User: The target is phosphatidylethanolamine-binding protein, and the binder is an antibody Fv.

Target sequence: MSSTAFADGASIPRRYTCDGENVSPPLDFDGVPGDAAELVVLVEDPDAPHGTFVHWVVWGIDPHETALGTGELPSGAEQGRNSFGKRGYGGPCPPKGKSHRYVFSVLAADAKPTLPQGASADDVKRALTGHTAAYGTLTGRYGR

Starting design: VH: QITLKESGPTLVKPTQTLTLTCTFSGFSLDDGMVYVSWIRQPPGKALEWLASIPSFDDKYYNPSLKSRLTVTKDTSKNQVVLTMTNMDPVDTATYYCARYDDGGFDYWGQGTLVTVSS VL: DIQMTQSPSSLSTSVGDRVTITCRASQDIKNYLAWYQQKPGKAPKLLIYDATSLHSGVASRFSGSGSGTDFTFTISSLQPEDVATYFCQQRFSSHYTFGQGTKLEIK

Computed backbone of the complex, before any changes:
């Protein structure tokens, strides 16, 4: 997984954070196995106070999708509940004077899980247990 | 300068409800992913985390005490309030409020001793 | 809940000595561990976060190591002002737990 907005390990532009437009960054996928049934995207902050904080969870992405544009949700994809308590993307918002890591993950699933609307990241991970054919990551940082 | 201070009663009777207020300055819950937490310490015993609250809908409670605990906030006053129901002598402890930052509790109040006895 | 077990429960040693305190988690917590110092009648003070990172303003004689389930806290050369109780704390789960503490005294 990569992004045209930032390099792996680099700073996430303000546009994609709570200090800007608060929209999902563009993401590029490559190396997806031919037997993948769907893609799952997950954005997590492992540096958050009460364990890993979920900024975004998306499932039902067509495995032939090569990219997501800024703020884009592909037809047929579903967004789950993030740790802010809302469906969709919530951008990086670390405490002022602090910098956190934000791990973007794409998982290529070999089966399509059945998930309710507003499912949590834990629900999605549980449904994908034993069904992840490949994965990729992109890590960004954001400090305020 | 960041400070936190606990206020409320120092003596309660068994079965009563305890209400403690944390007043803080030098930061706001609106400063991003900022949590204020309540932690207690019985005399001579280990620290026990009780609850955490940020500016958004993501409160956390100690599971063993969740039915007895409520935290609320007033972001404009820089206050967080802990309510603990059905107090018992085993709840006698020093109660702290603290700010959680990157990896730990970096600022603590001085603590307030709450004694539960008849 | 993730149990945090410290060893020893108390320790008496001399100024200038190397002090080692251990903390064991009941499950893998990666590096999500902090160490605190608490003096009598005072609130805890954060010393080390994420197992090895020194908190701002903390003396360099304090250090931490380990990952997974076994963690070590070290004072390289004990100073008189280091008399305190030391606690570990995990943040791997959403319900934080603390070790029972190690009381450090000078002979």
């Amino acid at each position: 997984m990569s992004s045209t907005a930032f390099a792996d390990g680099a700073s996430i532009p303000r546009r994609y954070t709570c200090d800007g437009e608060n929209v999902s960054p563009p993401l590029d996928f490559d190396g997806v196995p031919g037997d993948a049934a769907e893609l799952v995207v997950l954005v997590e902050d492992p540096d958050a106070p009460h364990g890993t904080f979920v900024h975004w969870v998306v499932w039902g992405i067509d495995p032939h999708e090569t990219a997501l544009g800024t703020g884009e949700l592909p037809s047929g994809a579903e967004q789950g509940r993030n740790s802010f308590g809302k469906r969709g993307y919530g951008g990086p918002c670390p405490p002022k004077g602090k910098s956190h890591r934000y791990v973007f993950s794409v998982l290529a699933a070999d089966a399509k899980p059945t998930l309710p609307q507003g499912a949590s990241a834990d629900d999605v991970k549980r449904a994908l247990t034993g069904h992840t054919a490949a994965y990729g990551t992109l890590t960004g940082r954001y400090g305020r | 300068q960041i400070t936190l201070k606990e206020s409320g009663p120092t003596l309660v009777k068994p079965t009563q409800t305890l209400t403690l207020t944390c007043t803080f300055s030098g930061f706001s819950l609106d400063d991003g992913m900022v949590y204020v937490s309540w932690i207690r310490q019985p005399p001579g015993k280990a620290l026990e985390w009780l609850a955490s609250i940020p500016s958004f809908d993501d409160k956390y409670y100690n599971p063993s005490l969740k039915s007895r605990l409520t935290v609320t906030k007033d972001t404009s006053k820089n206050q967080v309030v802990l309510t603990m129901t059905n107090m018992d002598p085993v709840d006698t402890a020093t109660y702290y409020c603290a700010r959680y930052d990157d990896g730990g509790f970096d600022y603590w109040g001085q603590g307030t001793l709450v004694t539960v006895s008849s | 809940d993730i149990q945090m077990t410290q060893s020893p429960s108390s320790l008496s040693t001399s100024v200038g000595d190397r002090v080692t305190i251990t903390c064991r988690a009941s499950q893998d917590i990666k590096n999500y561990l902090a160490w605190y110092q608490q003096k009598p009648g005072k609130a805890p003070k954060l010393l080390i976060y994420d197992a090895t990172s020194l908190h701002s303003g903390v003396a360099s004689r304090f250090s931490g190591s380990g990952s997974g389930t076994d963690f070590t806290f070290t004072i390289s050369s004990l100073q008189p002002e280091d008399v305190a109780t030391y606690f570990c704390q995990q943040r791997f789960s959403s319900h934080y737990t603390f070790g029972q503490g190690t009381k450090l005294e000078i002979k």

How does this design sit on the target?

Advisor: The prediction does not settle on a reliable placement for it. Nothing here comes from an experiment: structures and binding outcomes are all computed. Residues are numbered sequentially along each chain, and each mutant is compared with the reference, meaning the best design so far.

User: Should heavy-chain D58->V go into the affinity-maturation round?

Advisor: Yes; it is predicted to boost binding. The Fv now takes a definite position, with V58 in CDR-H2 resting against target F84. An aromatic ring probably suits a small hydrophobic neighbour better than a carboxylate, which is costly to remove from water. This mutant becomes the reference.

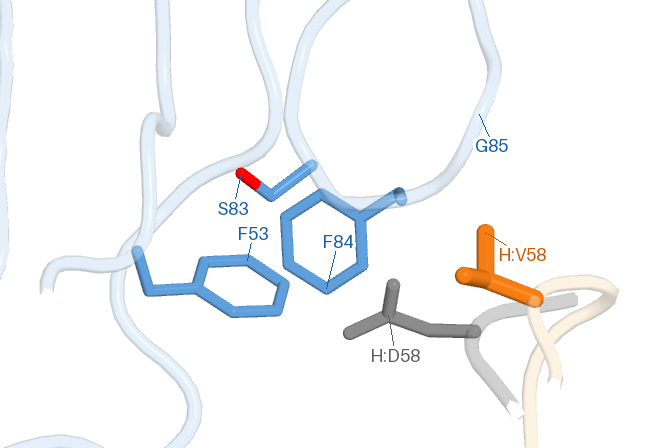
Heavy-chain D58->V, with the old side chain gray, the new one orange, and target F53, S83, F84 and G85 blue. Here and below, any dashes link polar atoms that lie close in one sampled model; the text counts only contacts that most of the models share.

User: Could you tell me whether heavy-chain F56->I with light-chain S94->K improves affinity?

Advisor: No, predicted affinity drops sharply. In the reference, heavy-chain F56 in CDR-H2 lies against target F53 and F84, while light-chain S94 in CDR-L3 touches target H50 and hydrogen-bonds to it through its own backbone. The mutant has no reliable placement, so its contacts cannot show which mutation is responsible. Neither is kept.

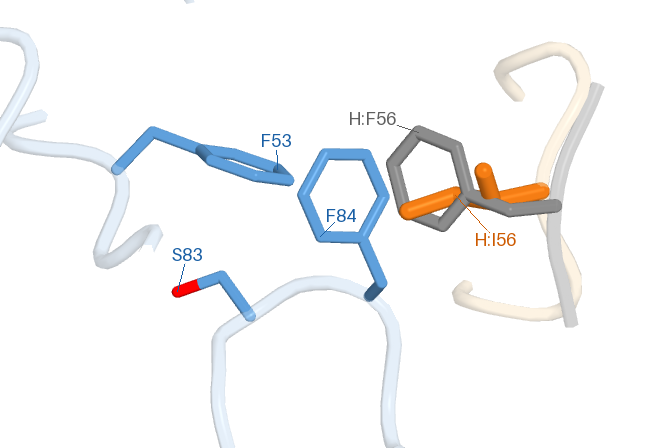
Heavy-chain F56->I beside target F53, S83 and F84.

User: Statement: heavy-chain F56->I with light-chain S94->T would impair recognition of the target. True?

Advisor: True, recognition is predicted to suffer. Yet heavy-chain I56 still meets target F53 and F84, and light-chain T94 keeps the contacts with target H50. Hydrogen bonds even appear from the heavy-chain D31 backbone to target R144 and from light-chain R91 to the target P46 backbone, plus a salt bridge between heavy-chain D102 and target K98. The contacts do not explain the decline. Comparison with the previous mutant does suggest that threonine is better tolerated than lysine at light-chain 94. The reference stands.

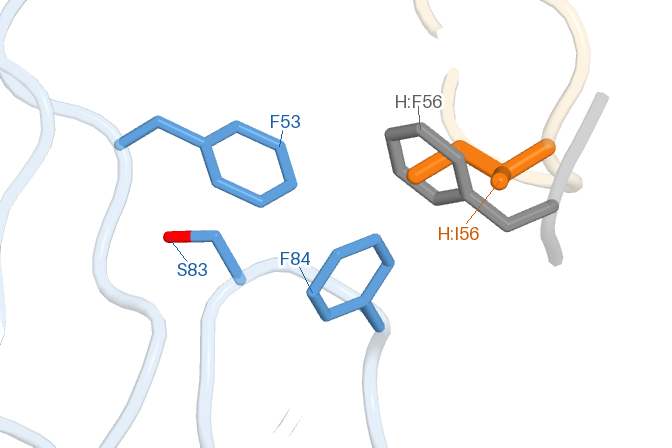
Heavy-chain F56->I in this mutant, with target F53, S83 and F84.

User: Should light-chain R91->Y and Y96->W go forward together?

Advisor: No; they are predicted to undermine binding severely. Both sit in CDR-L3, where R91 grazes target D47 and A48, and Y96 leans on target H50 and hydrogen-bonds to its backbone. The mutant loses any clear docking position. Removing a positive charge near target D47 or crowding H50 with a larger ring could be the cause. Both mutations are left out.

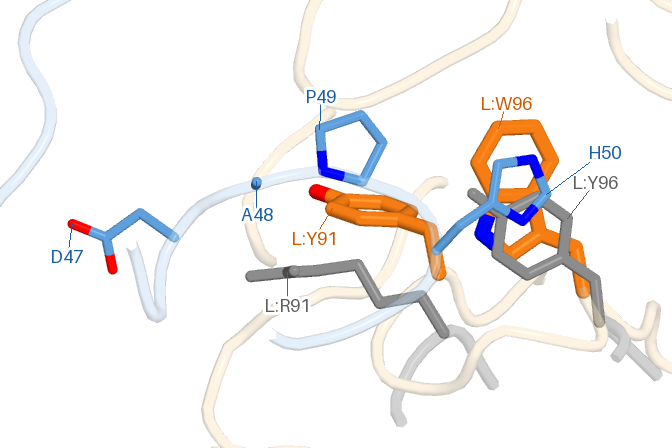
Light-chain R91->Y and Y96->W with target D47, A48, P49 and H50.

User: Does heavy-chain F56->L with light-chain Y32->R improve affinity?

Advisor: No, computed affinity falls steeply. Leucine removes the aromatic ring that meets target F53 and F84, and arginine replaces a CDR-L1 tyrosine that only brushes target P46 and D47. No dependable complex emerges, and this pair alone cannot separate the effects. The reference is unchanged.

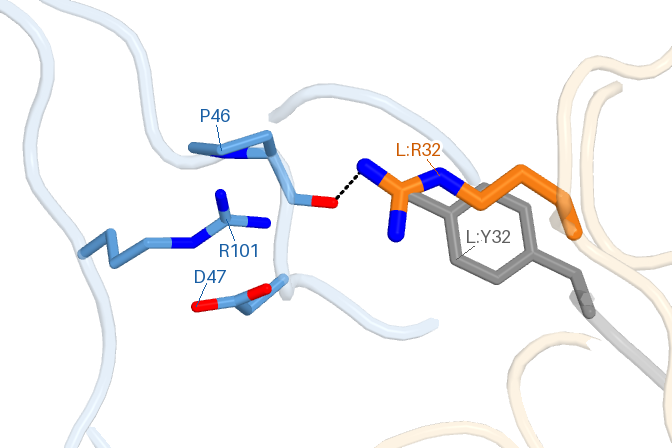
Light-chain Y32->R near target P46, D47 and R101.

User: Statement: heavy-chain F56->L with light-chain Y96->D would impair recognition. True?

Advisor: True, modelled recognition is badly impaired. The pair removes both the heavy-chain ring against target F53 and F84 and the light-chain tyrosine bonded to the target H50 backbone, and the placement becomes uncertain. Heavy-chain F56->L is shared with the previous mutant, making it a suspect, though it is not isolated. Neither mutation is retained from this mutant.

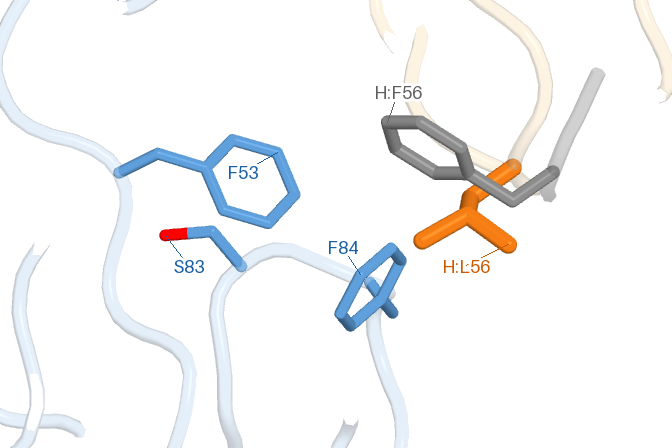
Heavy-chain F56->L laid onto the earlier design's pose, beside target F53, S83 and F84.

User: Should heavy-chain D31->A and Y100->F go into the maturation round?

Advisor: No; they are expected to weaken binding. D31 in CDR-H1 lies against target K96 and forms a salt bridge with it, whereas alanine merely grazes target R144. In CDR-H3, F100 meets target P49 as the tyrosine does. Elsewhere, heavy-chain M33 shifts its packing from target C93 to P95, and light-chain Y96 moves its hydrogen bond from the backbone of target H50 to that of P49, which it also packs against. The lost salt bridge is a plausible cause, though unproven. The reference stays.

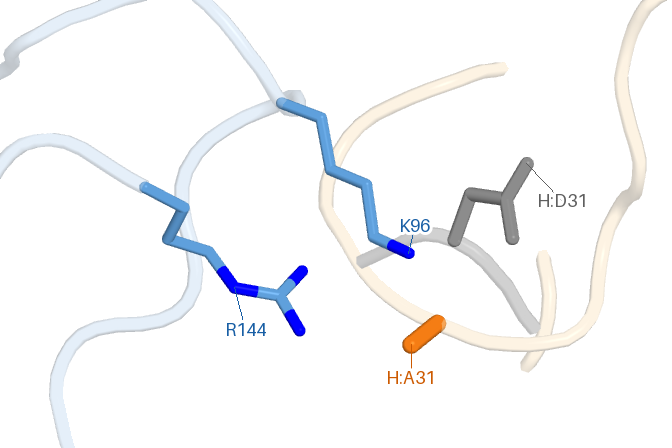
Heavy-chain D31->A with target K96 and R144.

User: Can you tell me whether heavy-chain M33->I with light-chain S94->L improves affinity?

Advisor: No, predicted affinity is about steady. In CDR-H1, isoleucine nestles against target F53, F84 and C93 as methionine does, keeping the backbone-to-backbone hydrogen bond with C93. Light-chain L94 likewise preserves the packing and its backbone bond to target H50. Bonds made by the backbone can survive a side-chain swap, which may explain the tolerance. Heavy-chain D102 does lose its hydrogen bond to target H100. The pair is not adopted.

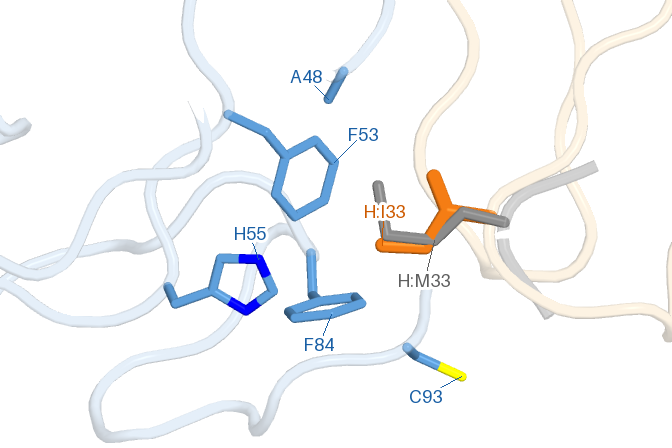
Heavy-chain M33->I among target A48, F53, H55, F84 and C93.

User: Statement: heavy-chain V58->Y would impair recognition. True?

Advisor: True, predicted recognition is greatly impaired. Valine fits against target F84, but with tyrosine the Fv cannot be placed reliably. Since aspartate also fares worse than valine, the position seems to prefer a side chain that is both compact and nonpolar. V58 stays.

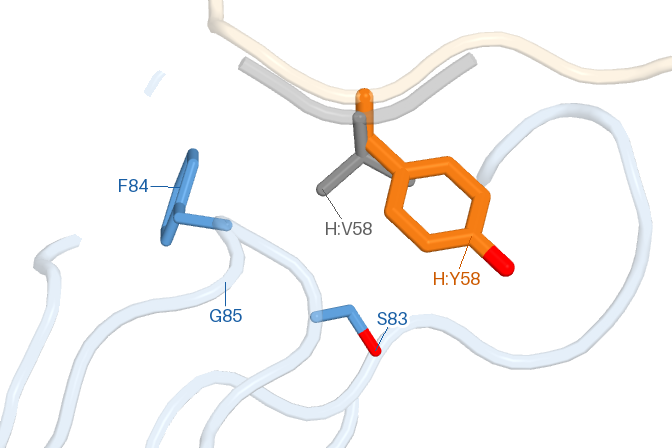
Heavy-chain V58->Y next to target S83, F84 and G85.

User: Should heavy-chain M33->W and F56->Y be taken forward?

Advisor: No; modelled binding is far weaker. Both original residues press on target F53 and F84, and M33 also holds target C93. The mutant has no well-defined position. Enlarging side chains that share one patch may overcrowd it, although either mutation could be responsible alone. The reference keeps M33 and F56.

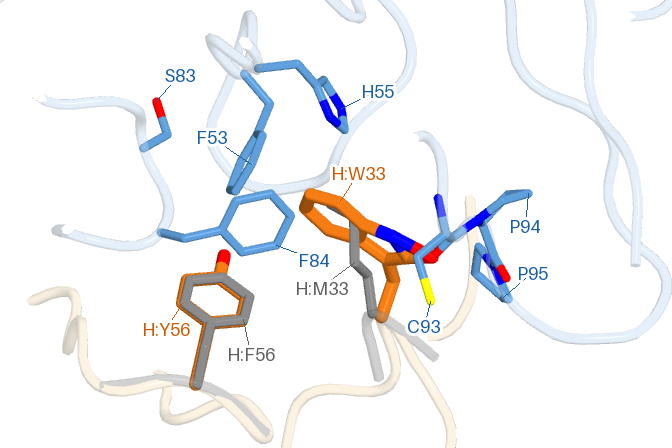
Heavy-chain M33->W and F56->Y with target residues including F53, H55, F84 and C93.

User: I'd like to know whether heavy-chain P54->N with Y100->N improves affinity.

Advisor: Yes, predicted affinity improves greatly. In CDR-H2, P54 has no consistent contact, and asparagine only skims target F53. In CDR-H3, N100 trades the tyrosine's packing on target P49 for a hydrogen bond to target H50, whose ring is a natural partner for an amide. Light-chain Y96 now rests on target P49 and bonds to its backbone, while heavy-chain M33 and F56 lose packing on target C93 and F53, respectively. The new H50 bond may help, as may freeing the loop from proline, but the credit belongs to the pair. This mutant becomes the reference.

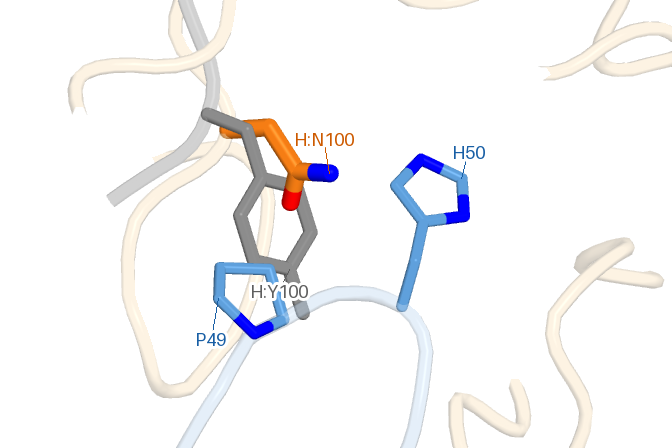
Heavy-chain Y100->N with target P49 and H50.

User: Statement: heavy-chain V58->P would impair recognition. True?

Advisor: True, recognition is expected to suffer severely. Valine touches target S83 and F84 only lightly in this reference, yet proline leaves no trustworthy placement. Such light contact hardly explains the loss. Proline restricts the backbone and lacks an amide hydrogen, so it may distort CDR-H2. Valine is retained.

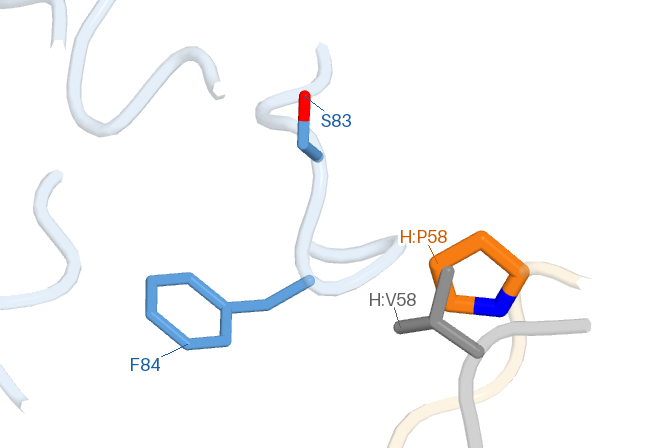
Heavy-chain V58->P beside target S83 and F84.

User: Should light-chain Y32->R and Y96->D go into the maturation round?

Advisor: Yes; they are predicted to boost binding greatly. Where Y32 just brushes target P46, arginine hydrogen-bonds to the target A48 backbone, plausibly helped by its long reach. D96 gives up the tyrosine's packing on target P49 and H50 and its bond to the P49 backbone, keeping only a light touch on H50, so its contacts offer no explanation for a gain. Each mutation appears earlier in a much poorer mutant, alongside heavy-chain F56->L and without the new heavy-chain asparagines. Either difference could account for the reversal. Both join the reference.

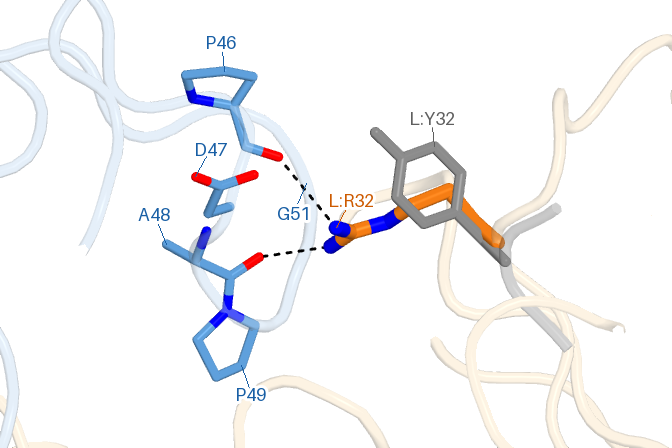
Light-chain Y32->R with target P46, D47, A48, P49 and G51.

User: Does heavy-chain S52->G improve affinity?

Advisor: No, computed affinity drops a long way. S52 in CDR-H2 sits against target H50 and hydrogen-bonds to it, while glycine makes no lasting contact. Heavy-chain D31 also loses its backbone bonds to target K96 and R144, and heavy-chain V58 loses its packing on target F53, although heavy-chain D102 gains packing on target K98. The missing hydroxyl and a more flexible loop may both contribute. S52 stays.

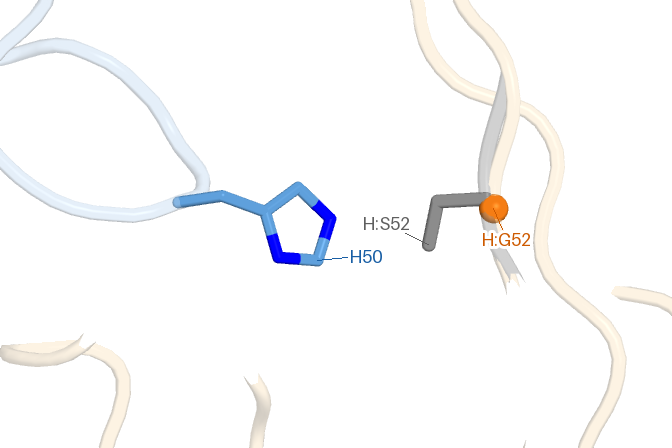
Heavy-chain S52->G beside target H50.

User: Statement: heavy-chain D31->G with S52->T would impair recognition. True?

Advisor: True, predicted recognition declines. T52 preserves the packing and hydrogen bond with target H50. G31 keeps its backbone bond to target R144 but loses the salt bridge, packing and backbone bond with target K96. Heavy-chain Y35 and V58 also lose packing on target H50 and F53, respectively, while heavy-chain M33 regains it on target C93. As with heavy-chain D31->A, losing K96 is a likely contributor, but a partner mutation again prevents certainty. The reference holds.

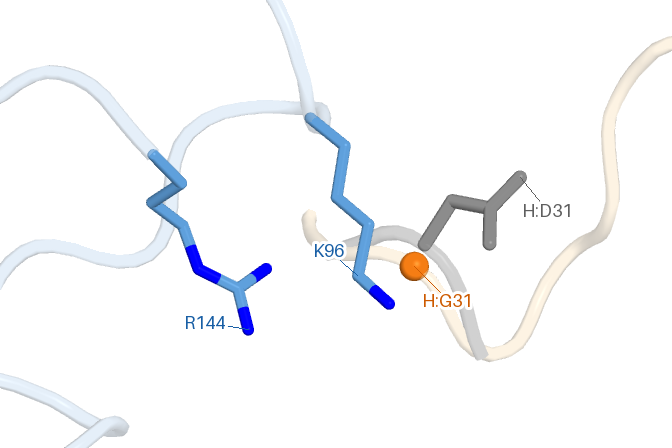
Heavy-chain D31->G with target K96 and R144.

User: Which design is best overall?

Advisor: The one carrying heavy-chain P54->N, D58->V and Y100->N with light-chain Y32->R and Y96->D. It is predicted to bind far better than the start, with a confidently modelled interface.

Its sequence: VH: QITLKESGPTLVKPTQTLTLTCTFSGFSLDDGMVYVSWIRQPPGKALEWLASINSFDVKYYNPSLKSRLTVTKDTSKNQVVLTMTNMDPVDTATYYCARNDDGGFDYWGQGTLVTVSS VL: DIQMTQSPSSLSTSVGDRVTITCRASQDIKNRLAWYQQKPGKAPKLLIYDATSLHSGVASRFSGSGSGTDFTFTISSLQPEDVATYFCQQRFSSHDTFGQGTKLEIK

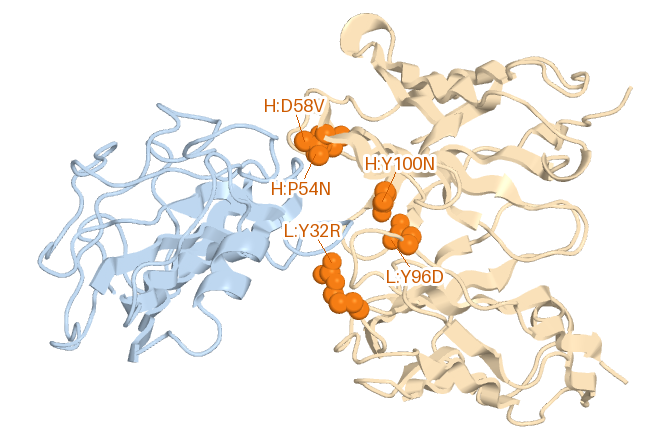
The whole final complex, with the target pale blue, the binder pale orange, and side chains that differ from the start as orange spheres.

User: What does this target want from a binder?

Advisor: The predictions favor surrounding target loop residue H50 with small hydrogen-bonding partners: heavy-chain S52 and N100, plus the backbone of light-chain S94. Heavy-chain aromatics Y35, Y60 and framework W49 pack around it. Nearby, the favored light-chain combination is R32, reaching the target A48 backbone, with D96.

Against target F53, F84 and C93, they favor hydrophobic side chains of fitting size on the heavy chain: methionine or perhaps isoleucine at 33, phenylalanine at 56 and valine at 58. Acidic heavy-chain residues complete the interface, with D31 pairing with target K96, D101 with target K98, and D102 hydrogen-bonding to target H100.

They disfavor aspartate, tyrosine or proline at heavy-chain 58 and glycine at heavy-chain 52. With less certainty, because the evidence comes from paired mutations, they also argue against replacing heavy-chain D31 or F56, putting tryptophan at heavy-chain 33 or lysine at light-chain 94, and combining light-chain R91->Y with Y96->W.